The target is an alpha/beta hydrolase from the Burkholderia cepacia complex: MTSAERDAFALMRAVDRGFRPRLETIPVFGDSALRTLSTPVLAIVGGRDAMLDSRETRDRLTRLVPHAQVLFLPDQFHFIRGQRDTVLAFLMSTEPTRMHHRIVQAAGHRVLVRDPAADPVQRESDALGLVALAHEHEANWVAVPADALHDDFYRLESGLAGAVLQKLVNYGVRLGVVGDIDRWLARSEALRALVRESNRGTSVWFVASEADLLRKLGA

The starting binder, which serves as the first current lead: MRRRRRYPSFRDVAGGVAILMLSILKELAEEAKDDPERKELARRVARRLLRQFQISLFVAFPDSDPGSATRAVRIFREQLRRILRRA

Predicted complex (target, then binder):
Amino acid sequence: MTSAERDAFALMRAVDRGFRPRLETIPVFGDSALRTLSTPVLAIVGGRDAMLDSRETRDRLTRLVPHAQVLFLPDQFHFIRGQRDTVLAFLMSTEPTRMHHRIVQAAGHRVLVRDPAADPVQRESDALGLVALAHEHEANWVAVPADALHDDFYRLESGLAGAVLQKLVNYGVRLGVVGDIDRWLARSEALRALVRESNRGTSVWFVASEADLLRKLGA
Amino acid sequence: MRRRRRYPSFRDVAGGVAILMLSILKELAEEAKDDPERKELARRVARRLLRQFQISLFVAFPDSDPGSATRAVRIFREQLRRILRRA
């Protein structure tokens, strides 16, 4: 057993202790589901694989996911050898555009100041991206420009604000909304109440500037 | 599609992903000793792997206690840091 296998088993043991894992078998996905794949895909399969049908895998991906990179290795079996450089090249060629997030430390907090060029927070699933980003940088606060949140965030009946904030709270990340929101405040008594209550709390703050956020952290 | 093939569970896939990620990074870190270009490659790979592991964890364990998810990510990040420090 390699050192990587030992470390992975220890990691997964800790995960199993705190989670209820999905033990159901991965389904065989239908054609329509595969056609929805828009992300980069690399598949490496051995032609002598006795456990899985590598020719069927190649043929389905070629037909249904034409952007997929499929490497068929006629003489290899189920456990593929010698393809680390292929995997690395794929990872580097599909690396996302680098964002220029900043880390600011204030009053015992690490604040990730999100690059204004980053895509807007528009869906509940975008909150998972904020959580992942915060954890990657060991930040417990994420500061987001007010105009990087979709209008539905401020239109409270949409449910977007509640959904995003619930995800962030659930994963221990606090949110600073930075910038002028007066145009939305003028139109919604519910939003004014939410902002007042939020600013009295510890989970999400609405502030006019980054300096105001940092000042509030130090108070 | 042949019906006799056995497919892994979502939990098995998460475990396999962790083994693969740590294996790739440990090899890169060993090759990176005294090589700044290889060290930078290892850092880029580690950042990419951490992001993918976090997403995989959220998919494979959707009913999770959020504190436990945070702890698992912290454990994985610390493992990645240890590997990179030895390079």

Every structure and outcome below is computed: a structure prediction model scores each interface, and no assay has tested any of them.

## Mutant 1: F10K/R81K

What happens when F10, on the binder's first helix, becomes lysine, and R81, on its third, does too?

Prediction: The pair is predicted to diminish binding, so the current lead stays. In the lead, F10 packs against the target's R22, E24, I26 and P27 and shares a backbone hydrogen bond with E24, while R81 has no steady contact. Neither new lysine can be placed with confidence. A likely factor is the exchange of a broad aromatic ring for a charged chain at position 10.

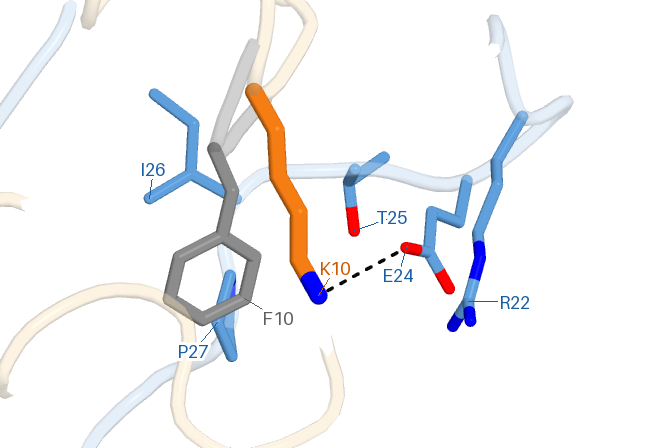
Close-up of F10K, with the old side chain gray, the new one orange, and the target's R22, E24, T25, I26 and P27 blue. Each close-up shows one of several predicted models, with close polar atoms joined by dashes; a bond that most other predictions lack is treated as absent in the text.

## Mutant 2: R11L/S68D

Can helix 1 give up the charge of R11 for leucine while S68, on helix 3, turns acidic?

Prediction: This mutant is predicted to be tolerated, about level with the current lead, which is kept. R11 packs on the target's M12, P21 and L23 and forms a salt bridge with D16; L11 only grazes M12 and D16. D68 keeps F19 but loses G18. The binder also shifts, and new contacts from P8 and F10 may offset the losses.

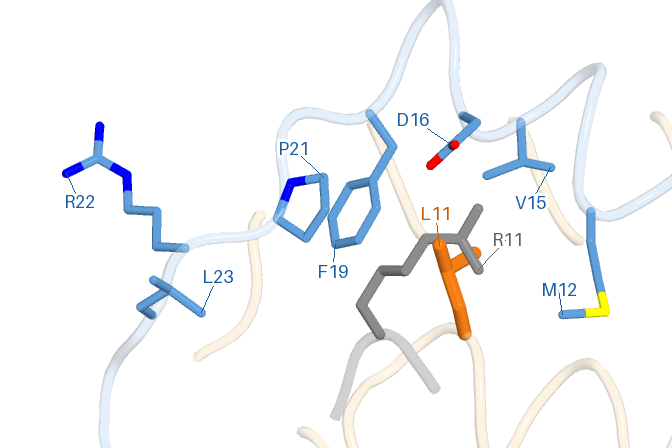
Close-up of R11L, with the target's M12, V15, D16, F19, P21, R22 and L23.

## Mutant 3: L22F/I75V

Does a larger side chain at L22 on helix 1 pay off when I75 on helix 3 is trimmed to valine?

Prediction: Binding is predicted to stay about the same, and the lead does not change. F22 keeps L22's packing on the target's A4, D7 and A8 and adds L11. V75, however, loses I75's contact with that same L11. The likely reading is a trade: bulk gained at one position, reach lost at the other.

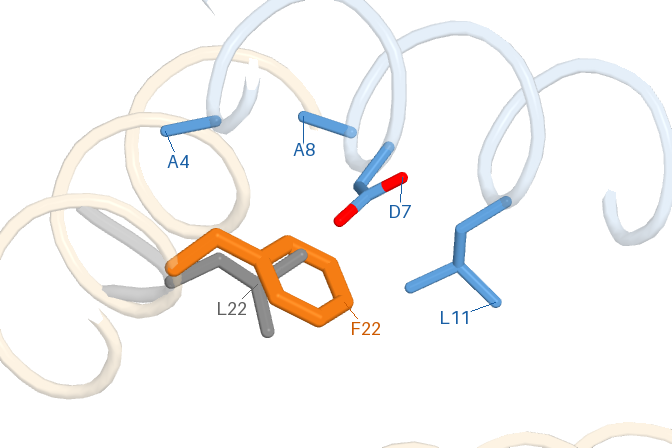
Close-up of L22F, with the target's A4, D7, A8 and L11.

## Mutant 4: R6Y/L28Y/L41F

How does the binder take three aromatic substitutions: R6 in the first loop, L28 on helix 1 and L41 on helix 2?

Prediction: The trio is predicted to be tolerated, with no clear gain, so the current lead remains. Y28 keeps L28's packing on the target's L88 and adds R84; F41 keeps M92 and adds L88. Position 6 has no steady contact before or after. Contacts by R5, Y7 and S9 are lost elsewhere, which may cancel the added aromatic surface.

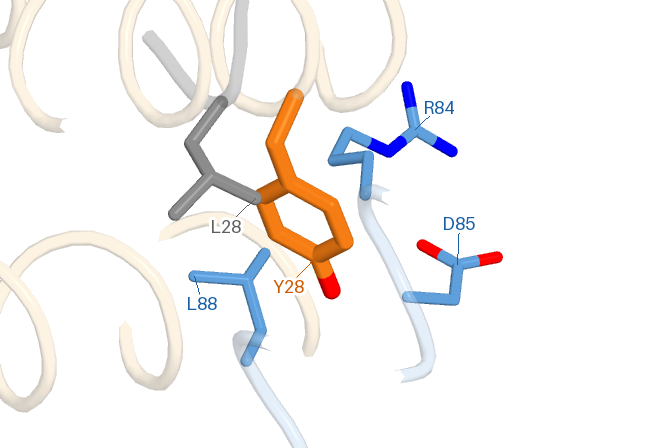
Close-up of L28Y, with the target's R84, D85 and L88.

## Mutant 5: S9E/F10N/S68D

What if loop residue S9 becomes glutamate, its neighbor F10 asparagine, and S68 on helix 3 aspartate?

Prediction: Together these are predicted to be damaging, and the lead is unchanged. S9 packs on the target's L23, but E9 holds nothing steadily. N10 keeps only a faint touch on P27 out of F10's whole set of contacts. D68 still packs on G18, though not F19. The small, polar N10 probably cannot replace the phenylalanine's surface, although the three effects are not separated.

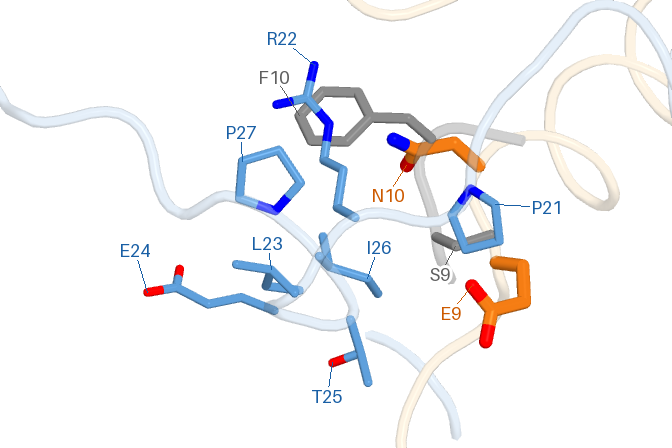
Close-up of S9E and F10N, with the target's P21, R22, L23, E24, T25, I26 and P27.

## Mutant 6: D12R/F58M/T70L

Can helix 1 swap the acid D12 for arginine while F58 on helix 2 becomes methionine and T70 on helix 3 leucine?

Prediction: This combination is predicted to boost binding, and it becomes the current lead. R12 lightly touches the target's M51, H78 and F79, where D12 had no steady contact. M58 preserves F58's packing on L128, V131 and Y171. L70 packs on H135, which T70 only grazed, perhaps because leucine is larger and less polar. No single substitution can claim the gain.

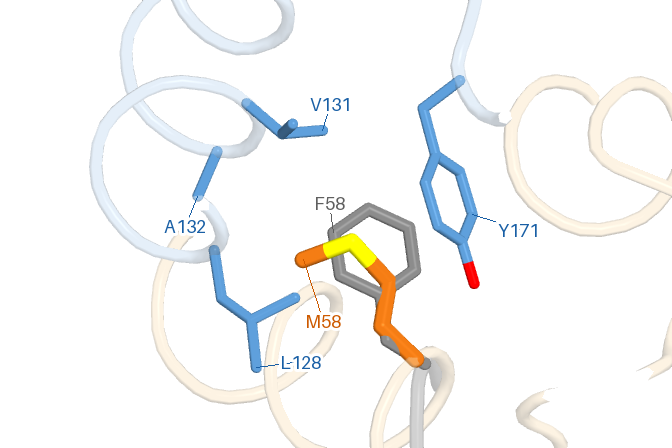
Close-up of F58M, with the target's L128, V131, A132 and Y171.

## Mutant 7: Y7V/I19N

Would the new lead accept a smaller valine at loop residue Y7 and a polar asparagine at I19 on helix 1?

Prediction: The pair is predicted to diminish binding, so neither substitution is kept. Y7's light touches on the target's E24, T25, I26 and V28 shrink to T25 alone. I19 packs on E5 and F9, whereas N19 packs on M12. The binder shifts, and L22 loses A4 and D7. Putting a polar group where a greasy one packed is a plausible cause.

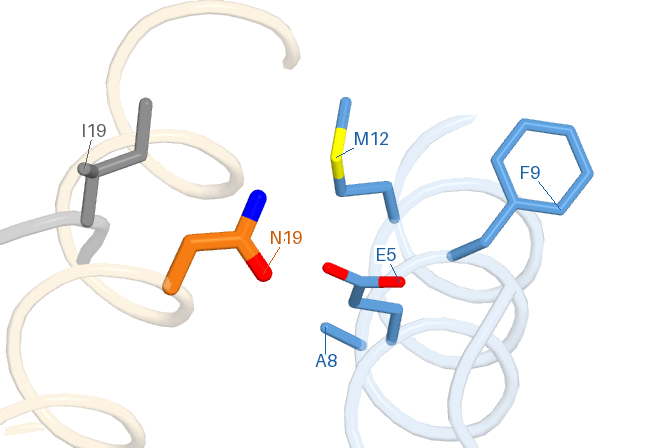
Close-up of I19N, with the target's E5, A8, F9 and M12.

## Mutant 8: Q54F/G67R

What does phenylalanine do in place of Q54 on helix 2, with G67 on helix 3 changed to arginine?

Prediction: The mutant is predicted to be advantageous, and it takes over as the current lead. Q54 packs on the target's A132 and H135 and hydrogen-bonds to H135. F54 gives up that bond but packs on V131, A132, H135 and Y171. Position 67 has no steady contact either way. The wider aromatic surface of F54 may help, though G67R was not tested apart from it.

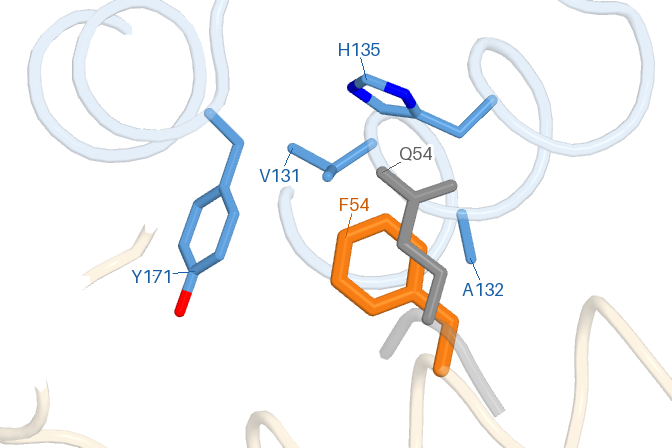
Close-up of Q54F, with the target's V131, A132, H135 and Y171.

## Mutant 9: L41F/R44S

On helix 2, can L41 become phenylalanine while R44 shrinks to serine?

Prediction: Binding is predicted to hold about level, and the lead carries on unchanged. F41 packs on the target's M92, which L41 only brushed. S44 keeps a faint touch on M92 but loses T97. A larger ring at one position may make up for a smaller chain at the other.

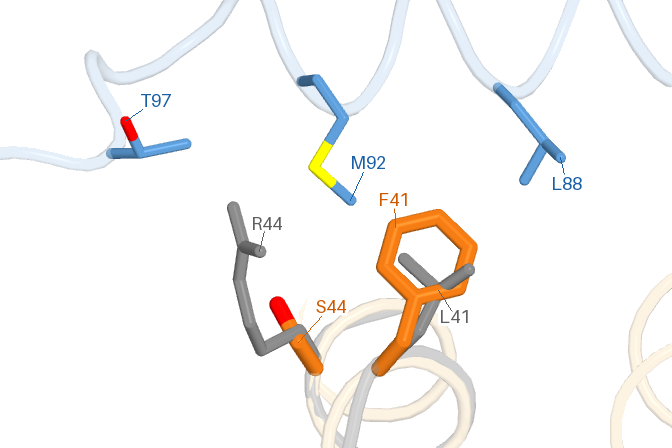
Close-up of L41F and R44S, with the target's L88, M92 and T97.

## Mutant 10: P8Y/R44S/R77Q

What if R44S comes instead with tyrosine at loop residue P8 and glutamine at R77 on helix 3?

Prediction: This set is predicted to be damaging, so the current lead stays. Y8 packs on the target's M51 as well as P8's partner L52. R77 loses more: its hydrogen bond to the backbone of H135 and its packing on E138 give way to light touches on E136 and E138. Losing a positive charge beside acidic residues may contribute, but the set does not isolate it.

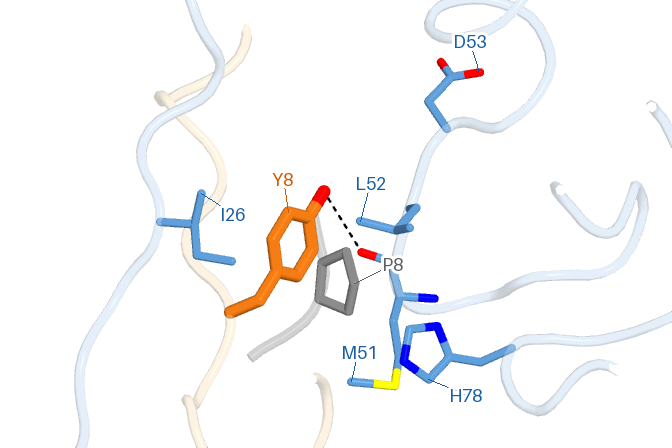
Close-up of P8Y, with the target's I26, M51, L52, D53 and H78.

## Mutant 11: S9M/R71Y

How do methionine at loop residue S9 and tyrosine at R71 on helix 3 fare together?

Prediction: They are predicted to be tolerated, without a clear change, and are not carried forward. M9 packs on the target's L52, where S9 only grazed T25 and I26. R71 sits near the like charge of R17; Y71 removes that clash but finds no steady contact. Y7 and P8 both lose L52, so the gains may be offset.

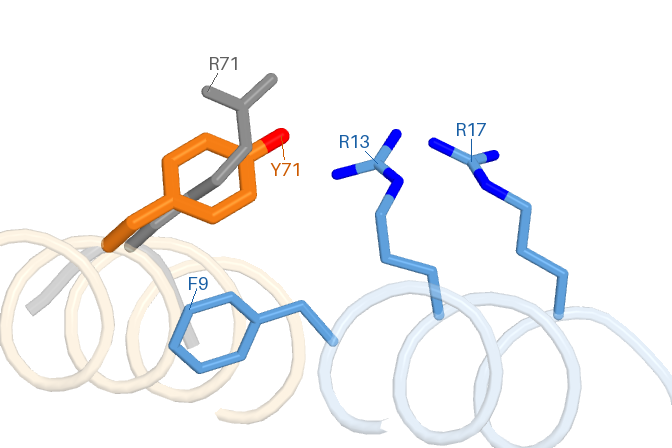
Close-up of R71Y, with the target's F9, R13 and R17.

## Mutant 12: L28P/V45N

Can L28 on helix 1 become proline while V45 on helix 2 becomes asparagine?

Prediction: The pair is predicted to diminish binding, leaving the lead in place. L28 packs on the target's R84 and L88, but P28 has no steady contact. N45 still packs on L88, as V45 does. The binder shifts too. Proline's smaller side chain may be part of the problem, though the effect of N45 is not isolated.

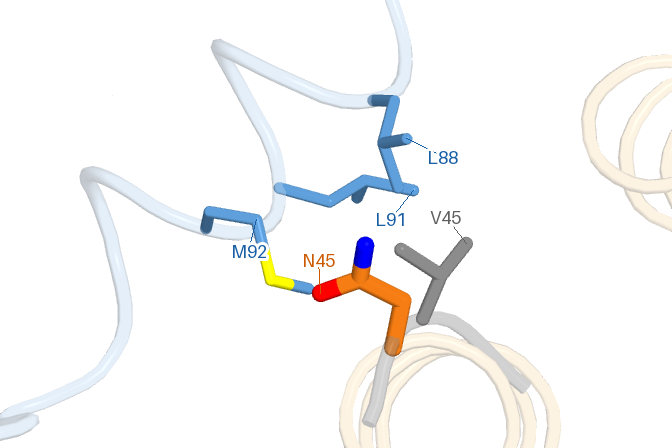
Close-up of V45N, with the target's L88, L91 and M92.

## Mutant 13: S56Q/D65P

Do glutamine at S56 on helix 2 and proline at loop residue D65 matter, when neither original residue steadily touches the target?

Prediction: They are predicted to boost binding, and this mutant becomes the current lead. Q56 still makes no steady contact, and P65 just grazes the target's G18. Elsewhere, Y7 gains a backbone hydrogen bond with R22, and F10 packs on M12 and F19. The contacts at the two changed positions do not explain the gain.

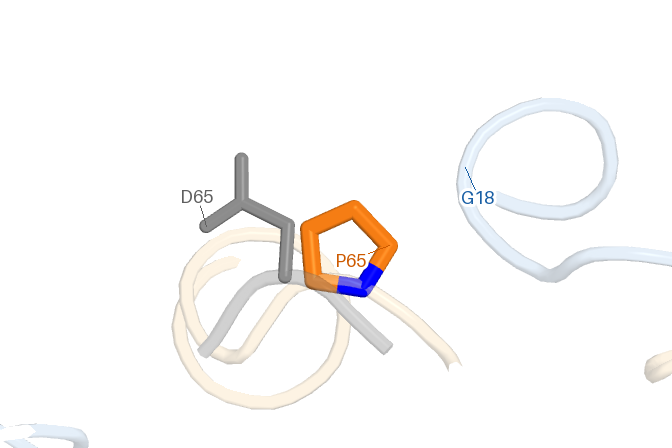
Close-up of D65P, with the target's G18.

## Mutant 14: M21F/L49M/Q52A

What follows from enlarging M21 on helix 1 while L49 becomes methionine and Q52 alanine on helix 2?

Prediction: The trio is predicted to be damaging, and the lead is retained. F21 gains packing on the target's V87 and L91, and M49 keeps L49's contact with L91. A52 merely brushes L91, where the larger Q52 packs. The binder shifts, costing Y7 its bond with R22 and F10 its packing on M12 and V15. Those losses may outweigh what F21 adds.

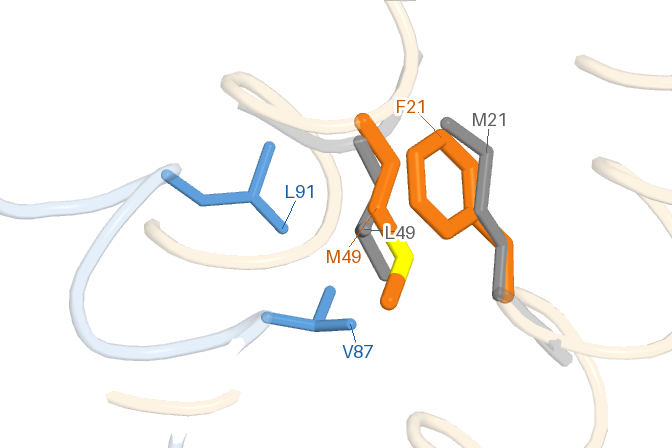
Close-up of M21F and L49M, with the target's V87 and L91.

## Mutant 15: L20Q/E27D

Is a shorter acid enough at E27 on helix 1, with nearby L20 changed to glutamine?

Prediction: Binding is predicted to diminish greatly, so the current lead survives. E27 packs on the target's R84 and forms a salt bridge with it; D27 only grazes it. Q20 lightly touches H78, F79 and I80, having lost L20's touches on G82 and V87. Aspartate keeps the charge but is shorter, which may explain part of the drop.

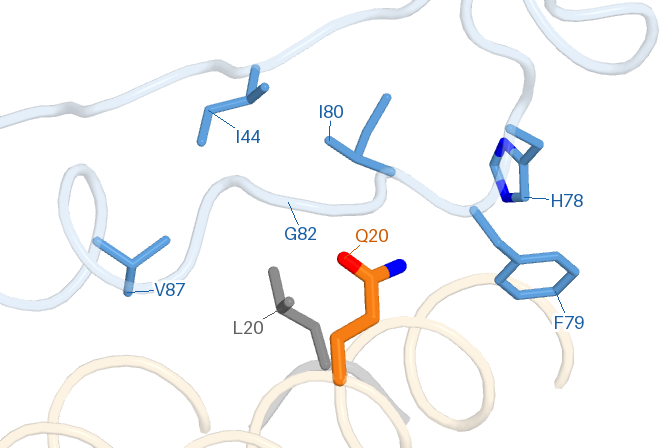
Close-up of L20Q, with the target's I44, H78, F79, I80, G82 and V87.

## Mutant 16: F10Y/E27M/R51F

Can F10 and E27 on helix 1 become tyrosine and methionine while R51 on helix 2 becomes phenylalanine?

Prediction: The combination is predicted to be severely damaging, and none of it is kept. F10 packs on the target's M12, V15, D16 and F19, but Y10 only grazes T25 and I26. M27 loses the salt bridge with R84, and F51 loses those with E95 and E136. Removing charges that face opposite charges is a likely contributor, alongside the displaced ring.

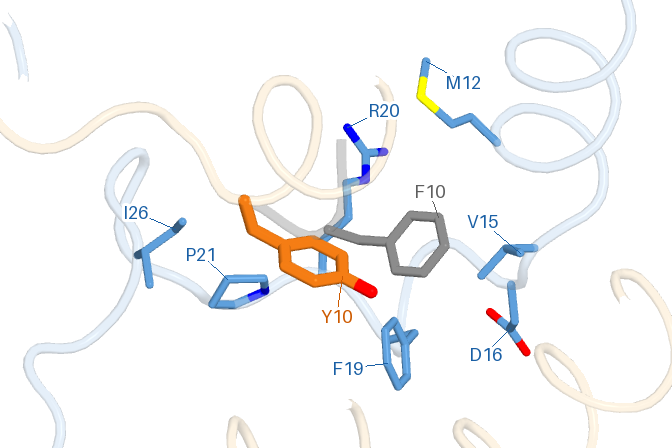
Close-up of F10Y, with the target's M12, V15, D16, F19, R20, P21 and I26.

## Mutant 17: E27I/Q79H

What if E27 turns greasy as isoleucine and Q79 on helix 3 becomes histidine?

Prediction: The pair is predicted to diminish binding, and the lead does not move. I27 still packs on the target's R84 but cannot form E27's salt bridge. H79 keeps both the packing on D7 and the hydrogen bond to its backbone. The lost charge at position 27 is the likelier weakness, although the binder also shifts and F10 leaves M12 and V15.

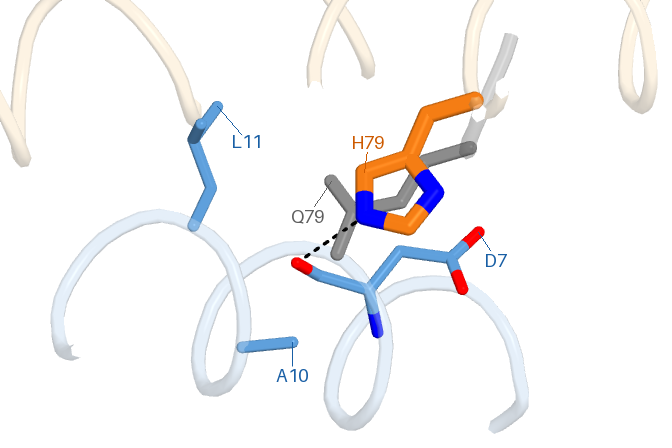
Close-up of Q79H, with the target's D7, A10 and L11.

## Mutant 18: R51E/F76Y

What happens when R51 on helix 2 reverses its charge and F76 on helix 3 becomes tyrosine?

Prediction: This mutant is predicted to be strongly damaging, so the current lead stands. R51 forms salt bridges with the target's E95 and E136 and packs on A132 and E136; E51 keeps only A132. Y76 still packs on L11, as F76 does. An acid facing acids is probably unfavorable, though F76Y and the binder's shift may also play a part.

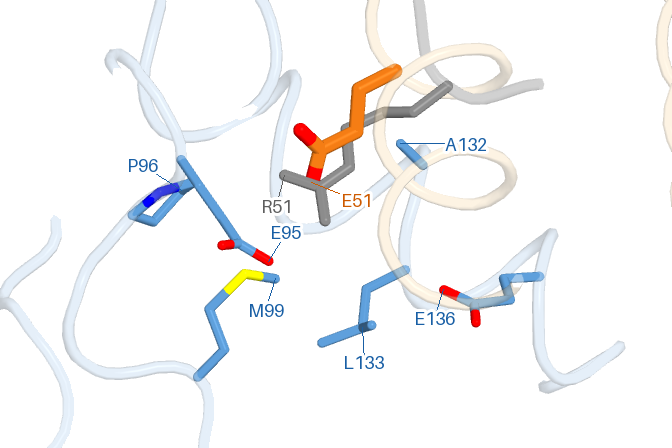
Close-up of R51E, with the target's E95, P96, M99, A132, L133 and E136.

## The final design

The best design is mutant 13, predicted to bind far better than the start, with D12R, Q54F, S56Q, F58M, D65P, G67R and T70L: MRRRRRYPSFRRVAGGVAILMLSILKELAEEAKDDPERKELARRVARRLLRQFFIQLMVAFPDSPPRSALRAVRIFREQLRRILRRA

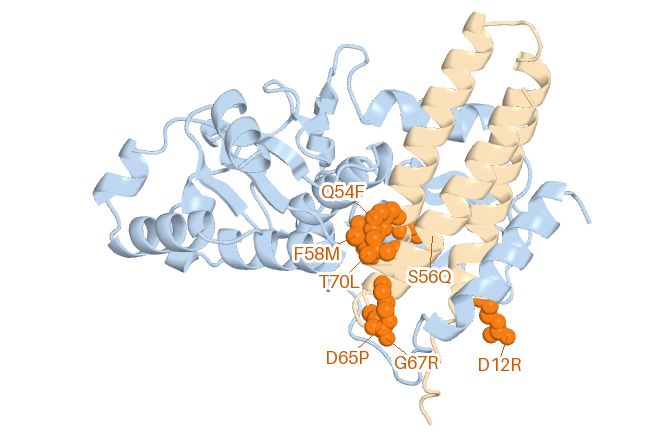
The whole final complex, with the target pale blue, the binder pale orange, and side chains that differ from the start shown as orange spheres.

## What this target wants from a binder

The predictions favor an aromatic, nonpolar side chain at position 10, which in the final design packs on the target's M12, V15, D16 and F19. Lysine, asparagine and tyrosine there all came in weaker mutants, always with other substitutions. Greasy side chains also suit positions 19, 22 and 28, along the target's first helix and near L88, and positions 54, 58 and 70, around V131, H135 and Y171.

Charge should oppose charge. An acid as long as glutamate is favored at 27, facing R84: aspartate, methionine and isoleucine all appeared in weaker mutants. Arginine is favored at 51, facing E95 and E136, since both mutants that replaced it fell sharply. K26 makes a similar pairing with D7. R11 pairs with D16, yet a mutant with leucine there was tolerated, so that charge looks less critical.

What the predictions advise against is polar or shortened side chains at packed positions, and lost or reversed charge at 27 and 51. Because every mutant combined substitutions, these remain leanings rather than proven rules.